The target is a DUF960 domain-containing protein from Lactobacillaceae.

Target sequence: MFQATDKRFATIAVASQLPDALIDALWLIIDHDLQGVFPLKNLLQFSIAANDQNNVQISFDSETTGDQIAIDTQAAYHTSYPETVLAYDDGHSQTILLPSDVDQD

Starting nanobody, numbered sequentially along the chain: QVQLQESGGGLVQPGGSLRLSCAASGSISSSDDVGWYRQVPGKERELVATIMSGGLQLFADSARGRFTISRGNAKNTVYLQMNNLKPEDTAVYYCWSLQRGPGYRTTWGQGTQVTVSS

Predicted structure:
Amino acid sequence: MFQATDKRFATIAVASQLPDALIDALWLIIDHDLQGVFPLKNLLQFSIAANDQNNVQISFDSETTGDQIAIDTQAAYHTSYPETVLAYDDGHSQTILLPSDVDQD
Amino acid sequence: QVQLQESGGGLVQPGGSLRLSCAASGSISSSDDVGWYRQVPGKERELVATIMSGGLQLFADSARGRFTISRGNAKNTVYLQMNNLKPEDTAVYYCWSLQRGPGYRTTWGQGTQVTVSS
Repeated sequence: MFQATDKRFATIAVASQLPDALIDALWLIIDHDLQGVFPLKNLLQFSIAANDQNNVQISFDSETTGDQIAIDTQAAYHTSYPETVLAYDDGHSQTILLPSDVDQD
Repeated sequence: QVQLQESGGGLVQPGGSLRLSCAASGSISSSDDVGWYRQVPGKERELVATIMSGGLQLFADSARGRFTISRGNAKNTVYLQMNNLKPEDTAVYYCWSLQRGPGYRTTWGQGTQVTVSS
């Protein structure tokens, strides 16, 4: 899952809450830090948090291996950023979305 | 095809510093991601530092605050300044670039050994 492709999208909810640079970082992490290192399912979950310098840290926990990856950025953290961001591969296209994008209520 | 050549590796004592250089045979576009990975034999390659095309920098937790990544003025050179080196930094360091867009292409350098003596 998550083979590199030009059919990559972000929902309106993601685009309104995350700067493009962090969306691009999620894709880079998938391509270079996760792919070939962990068995990837069709739905990935990332955590967005502040590190001890108040910059954004992106983390991924592998459910299959129990390993964690944490990547620090130089982007300033803002409390408006979502705490959880998902990536979904439906076999045709890949989308960055929020948990609220999948909830009906 | 862009080719990448690392230099600046070597043997250093704990607490020491090294500056790695990566020279490209052609231009590295400002739309490319560039960076450094390292590998200890028997383990997977791991991120050290990356500069994304938009200028955002990414670091492994173990490198944050100790390492600095930069591009050269001509955009065909990438530097990794490594300070306060520790024995666990011992690895082969690879320069790397990703060309985004049609034809999506990753290029790796040959690697340069960094050894931090205990």

Every structure and binding effect described here is a computed prediction, not a measurement.

The first mutant combines L58R and F59L in the binder's CDR2 with R100L in CDR3. L58 packs against target A25, I71 and T73, F59 makes a backbone hydrogen bond with target D72 and touches Q74, and R100 grazes target D24 and L28. It would seem that the trio leaves predicted affinity far lower, and the starting design remains the incumbent. No reliable pose emerges. A charged arginine in a largely nonpolar patch is one suspect, but no mutation is isolated.

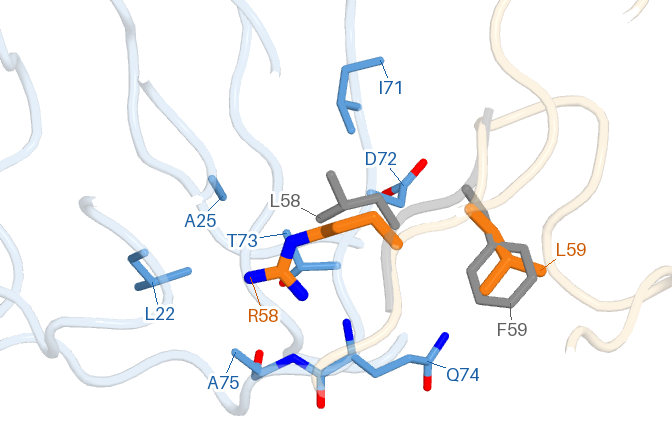
L58R and F59L near target A25 and I71 to Q74, with old side chains gray, new ones orange and target residues blue. Only one of the repeated predictions is pictured each time, with dashes for its possible hydrogen bonds; the text follows the consensus of the predictions, so the two can differ.

The next mutant carries L56S, F59L and T106A. Binder L56 lies against target A21 and A75, F59 pairs with target D72, and T106 rests on target H32. What these mutations do to modelled binding is weaken it greatly. No convincing complex forms, perhaps because smaller side chains cover less of the target.

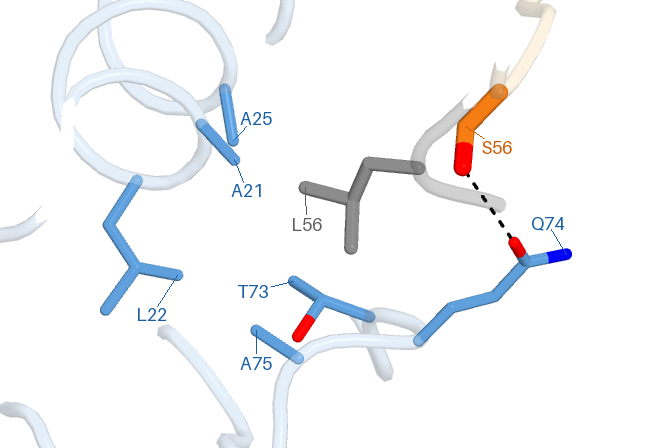
L56S near target A21, Q74 and A75.

L56D, L98A and Y104H come together. Binder L56 covers target A21 and A75, L98 brushes target L28 and H32, and Y104 touches target A4 and hydrogen bonds to D31 and H32. Per the model, the set probably lowers affinity sharply. The placement is uncertain. Aspartate seems a poor partner for alanines, though the blame cannot be divided.

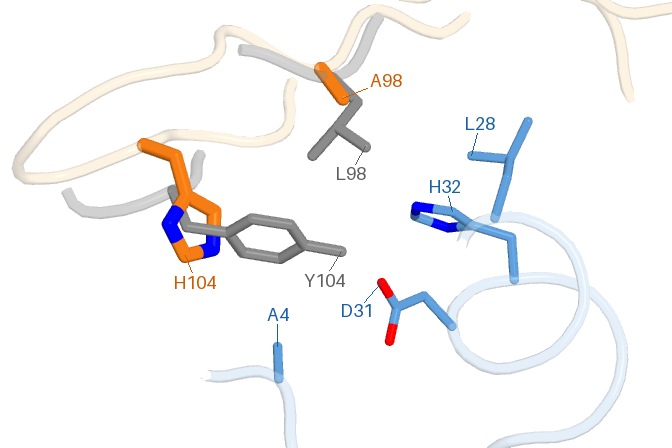
Y104H and L98A near target A4, L28, D31 and H32.

W96I replaces a CDR3 tryptophan that lies on target L28 and H32. With W96I in place, predicted binding falls steeply. The model finds no dependable arrangement, suggesting that, among these neighbours, isoleucine leaves too much of the ring's space empty.

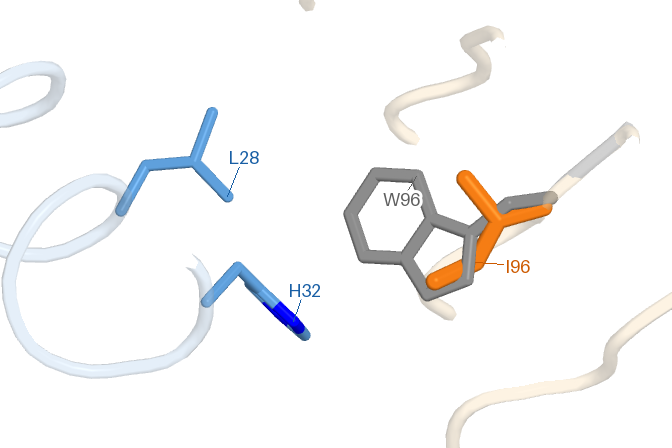
W96I beside target L28 and H32.

D33V changes a CDR1 aspartate that only skims target L28. It would seem that D33V leaves computed affinity much lower. No trustworthy pose results, and so faint a contact does not explain the loss.

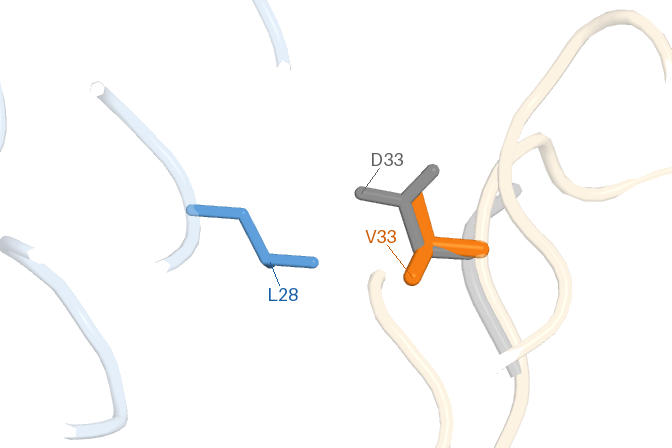
Binder D33V beside target L28.

L98Y enlarges the CDR3 leucine that brushes target L28 and H32. What L98Y does to predicted binding is strengthen it greatly, and this mutant becomes the incumbent. The tyrosine packs against target L28, D31 and H32 and hydrogen bonds to D31. Binder Y104 gives up its own bond to D31, settles on target T5 and D6, and bonds to the T5 backbone. A ring tipped with a hydroxyl likely suits this mixed patch of helix, offering both packing surface and a donor for the carboxylate.

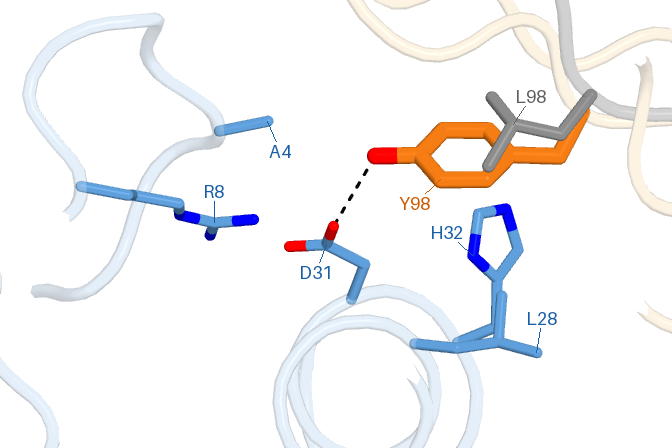
L98Y among target L28, D31 and H32.

L56G removes the CDR2 side chain lying on target A21, Q74 and A75. Per the model, L56G probably cuts affinity severely, so the L98Y design stands. The binder has no settled position. Lost nonpolar cover is a plausible cause, consistent with the earlier serine and aspartate mutants, and glycine may also loosen the loop.

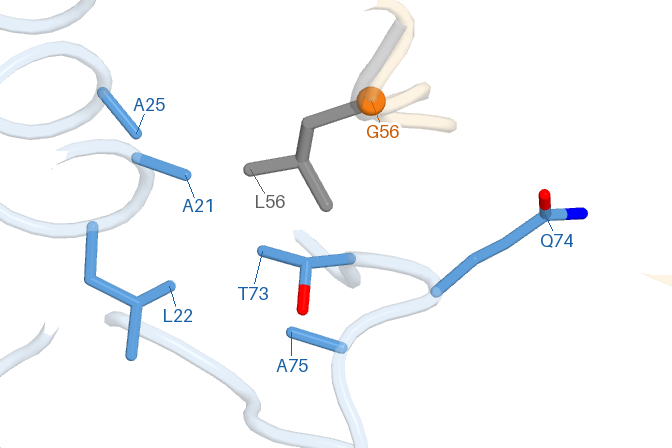
L56G near target A21, Q74 and A75.

R100Y replaces an arginine that, in the incumbent, hydrogen bonds to the backbone of target D24. With R100Y in place, expected binding drops a long way. No credible complex appears. A long, positive side chain probably suits this acidic spot better than a ring does.

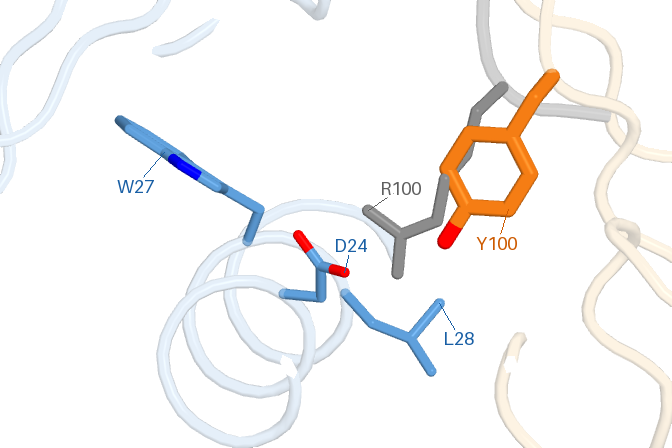
R100Y near target D24, W27 and L28.

Y104I changes the tyrosine that packs on target A4, T5 and D6 and bonds to the T5 backbone. It would seem that Y104I leaves predicted affinity lower. Isoleucine reaches only A4, and binder Y98 stops packing on target D31. Binder L56 and T106 gain contacts with target T73 and H32 respectively, but these apparently cannot make up for the ring.

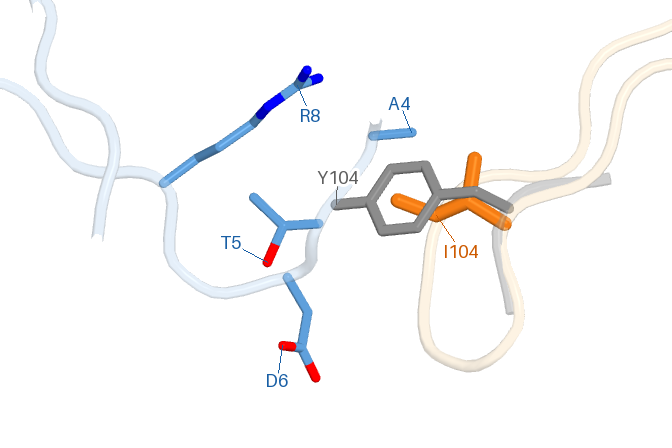
Y104I near target A4, T5, D6 and R8.

G101S alters a CDR3 glycine that makes only glancing contact with target D6. What G101S does to modelled binding is strengthen it, and the incumbent now carries L98Y and G101S. The serine has no lasting contact with the target, so the contacts do not explain the gain. It may steady the loop.

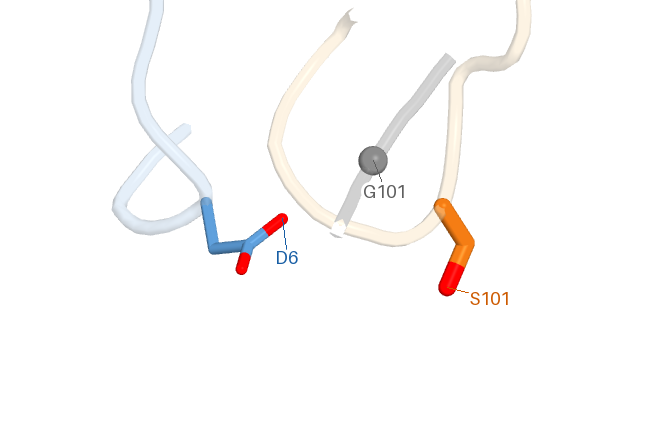
G101S near target D6.

Y104E replaces the same CDR3 tyrosine as before, now resting on target T5, R8 and W27. Per the model, Y104E probably lowers affinity drastically. No reliable pose is found. Although target R8 offers a positive charge, glutamate lacks the ring's flat surface and may be repelled by target D6 and D31.

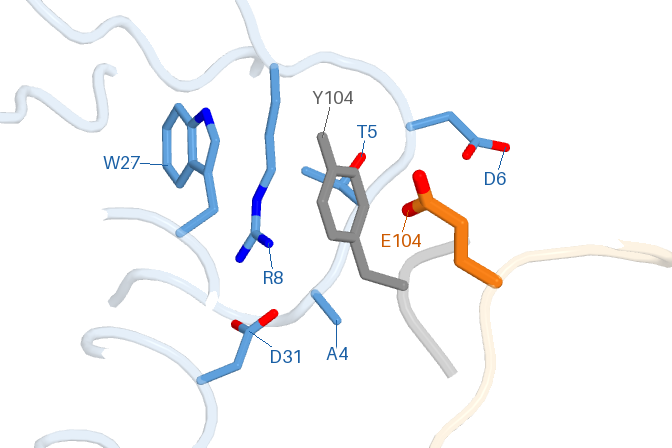
Y104E near target T5, D6, R8, W27 and D31.

T50M lengthens a CDR2 residue that scarcely reaches target L28. With T50M in place, predicted binding falls heavily. Methionine does pack on L28, and binder F59 picks up target Q74, but binder Y98 and R100 lose their packing on target D31 and D24 respectively. With its neighbours unchanged, the longer chain may crowd the site and displace CDR3.

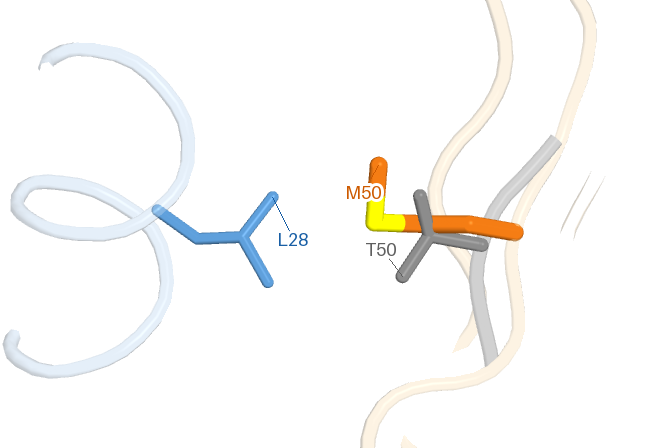
T50M beside target L28.

Y98M exchanges the tyrosine that covers target L28, D31 and H32 and bonds to D31. It would seem that Y98M leaves computed affinity far lower. Like the original leucine, methionine only grazes L28 and H32. Binder R100 also lets go of target D24, and binder Y104 of target T5, which suggests that the tyrosine positions the whole loop.

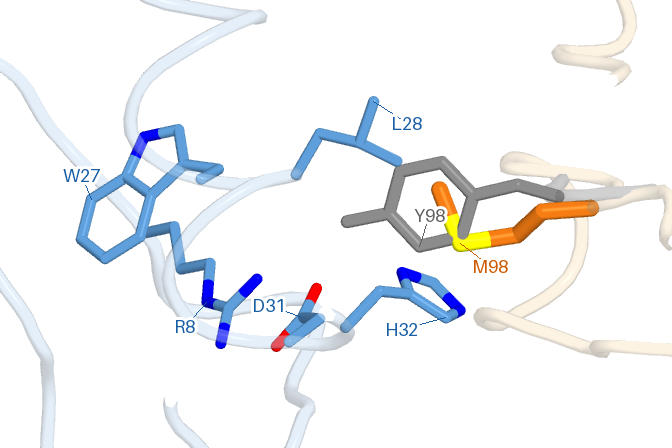
Y98M among target W27, L28, D31 and H32.

F59K changes the CDR2 residue whose backbone bonds to that of target D72. What F59K does to expected binding is weaken it greatly, and no clear pose survives. Lysine could make the same backbone bond, so that contact is no explanation. The phenylalanine may instead support the binder's own structure.

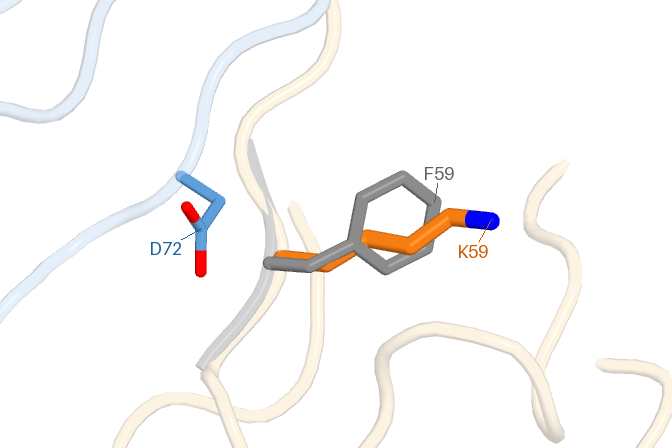
F59K beside target D72.

Y104N puts a small amide in place of the ring lying on target T5, R8 and W27. Per the model, Y104N probably lowers affinity. Asparagine touches target A4 and hydrogen bonds to D6 and the T5 backbone, while binder Y98 again loses its packing on target D31. Hydrogen bonds alone appear not to replace the ring's bulk.

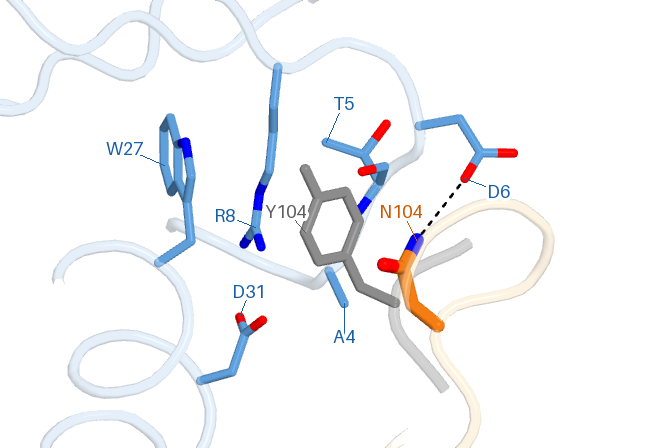
Y104N near target A4, T5, D6 and W27.

L58Y, F59Y and Y98N are made together. Binder L58 sits among target A25, L28, I71 and T73, F59 pairs with target D72, and Y98 holds target L28, D31 and H32. With all three in place, predicted binding falls sharply. The docking is uncertain. Given the Y98M result, losing that tyrosine could suffice, so little is learned about the other mutations.

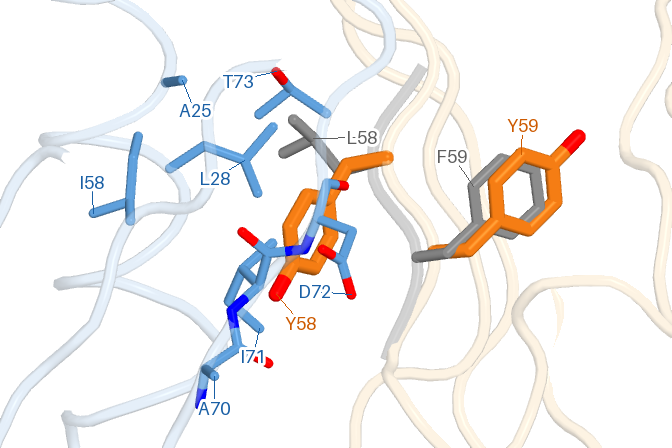
L58Y and F59Y near target A25, L28 and I71 to T73.

Q57L changes a CDR2 glutamine that touches target Q74 and bonds to it backbone to backbone. It would seem that Q57L leaves predicted affinity about where it was, and the incumbent is kept. Leucine preserves both interactions, and binder F59 gains contact with Q74. The main chain probably matters most here.

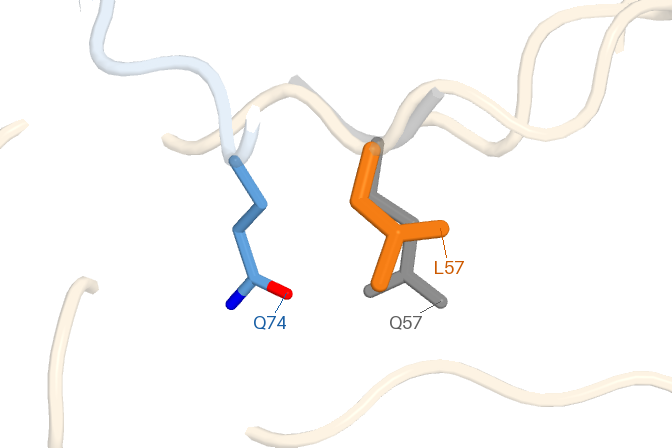
Q57L beside target Q74.

G103D replaces a CDR3 glycine whose backbone hydrogen bonds to target D6. What G103D does to modelled binding is weaken it. The aspartate makes no persistent target contact, and binder Y37 and R100 lose their packing on target H32 and D24 respectively. Repulsion from D6, or the loss of a backbone shape that glycine allows, could be responsible.

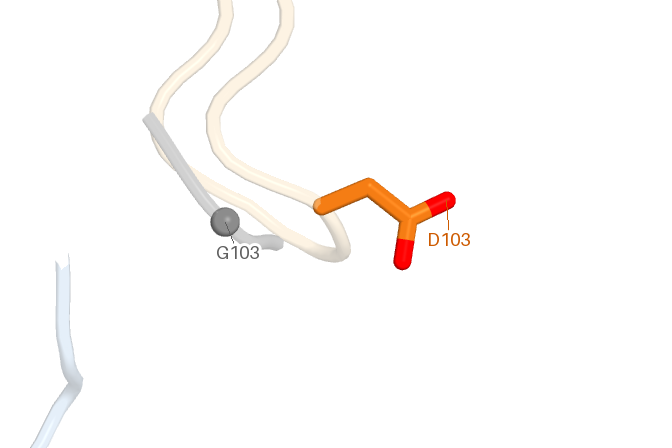
G103D, with no target residue near enough to be drawn.

Another mutant combines T50M, M52L and W96I. Binder T50 skims target L28, M52 packs on target D24, A25 and L28, and W96 lies on target L28 and H32. Per the model, the combination probably boosts affinity, and it becomes the incumbent. M50 packs on target L28, L52 keeps the old methionine's contacts, and I96 retains only target H32. Binder Y98 gains a hydrogen bond to the backbone of target W27, and R100 a salt bridge with target D24. T50M and W96I each did badly alone, the latter in the starting design, so the smaller isoleucine may make room for the longer methionine. The share due to M52L is unknown.

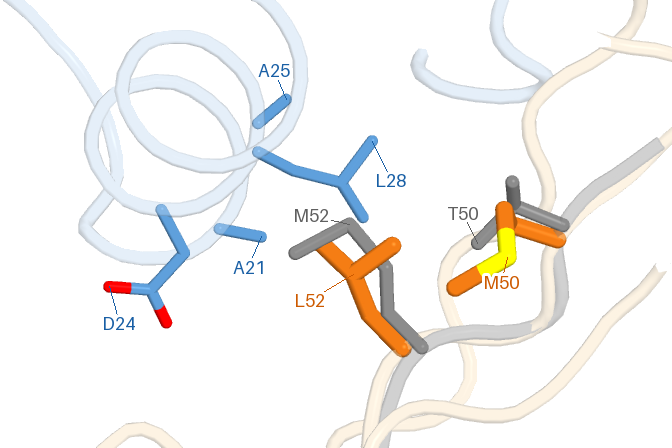
M52L and T50M near target A21, D24, A25 and L28.

This design, carrying T50M, M52L, W96I, L98Y and G101S, is the best overall. It has a confidently modelled interface and is predicted to bind far better than the start.

Final sequence: QVQLQESGGGLVQPGGSLRLSCAASGSISSSDDVGWYRQVPGKERELVAMILSGGLQLFADSARGRFTISRGNAKNTVYLQMNNLKPEDTAVYYCISYQRSPGYRTTWGQGTQVTVSS

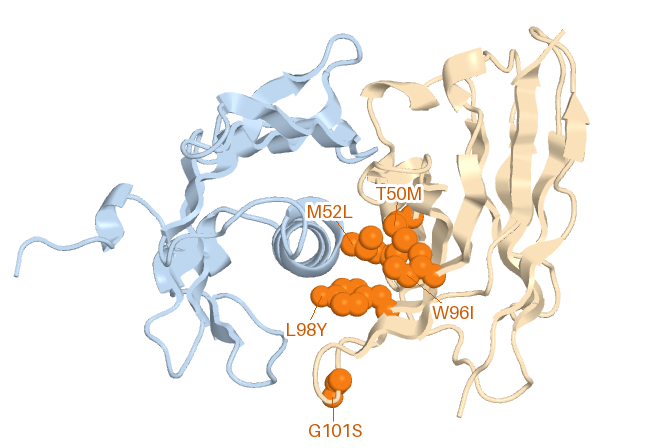
The final complex, with the target pale blue, the binder pale orange and mutated side chains as orange spheres.

The predictions favor a binder that covers the target helix from A21 to H32, centred on L28, with closely fitted nonpolar side chains: leucines at binder 52, 56 and 58, and methionine at 50 together with isoleucine at 96. Tyrosine at 98 is the clearest single gain, packing on the helix while bonding to target D31. The rest of CDR3 does best with arginine at 100 facing target D24, serine at 101, glycine at 103 beside target D6, and tyrosine at 104 against target T5, R8 and W27.

On the other flank, binder 57 and 59 pair through their backbones with target Q74 and D72. Position 57 tolerates leucine, while 59 is best left as phenylalanine. Binder Y37, bonding to target D33, and binder R64, bridging to target D52 and D72, persist throughout but are untested.

The predictions disfavor acidic residues at binder 103 or 104, loss of either CDR3 tyrosine, shrinking L56, and valine in place of binder D33. Around target L28, size changes are best tried in combination, since mutations that lower predicted binding separately can belong to a set that raises it.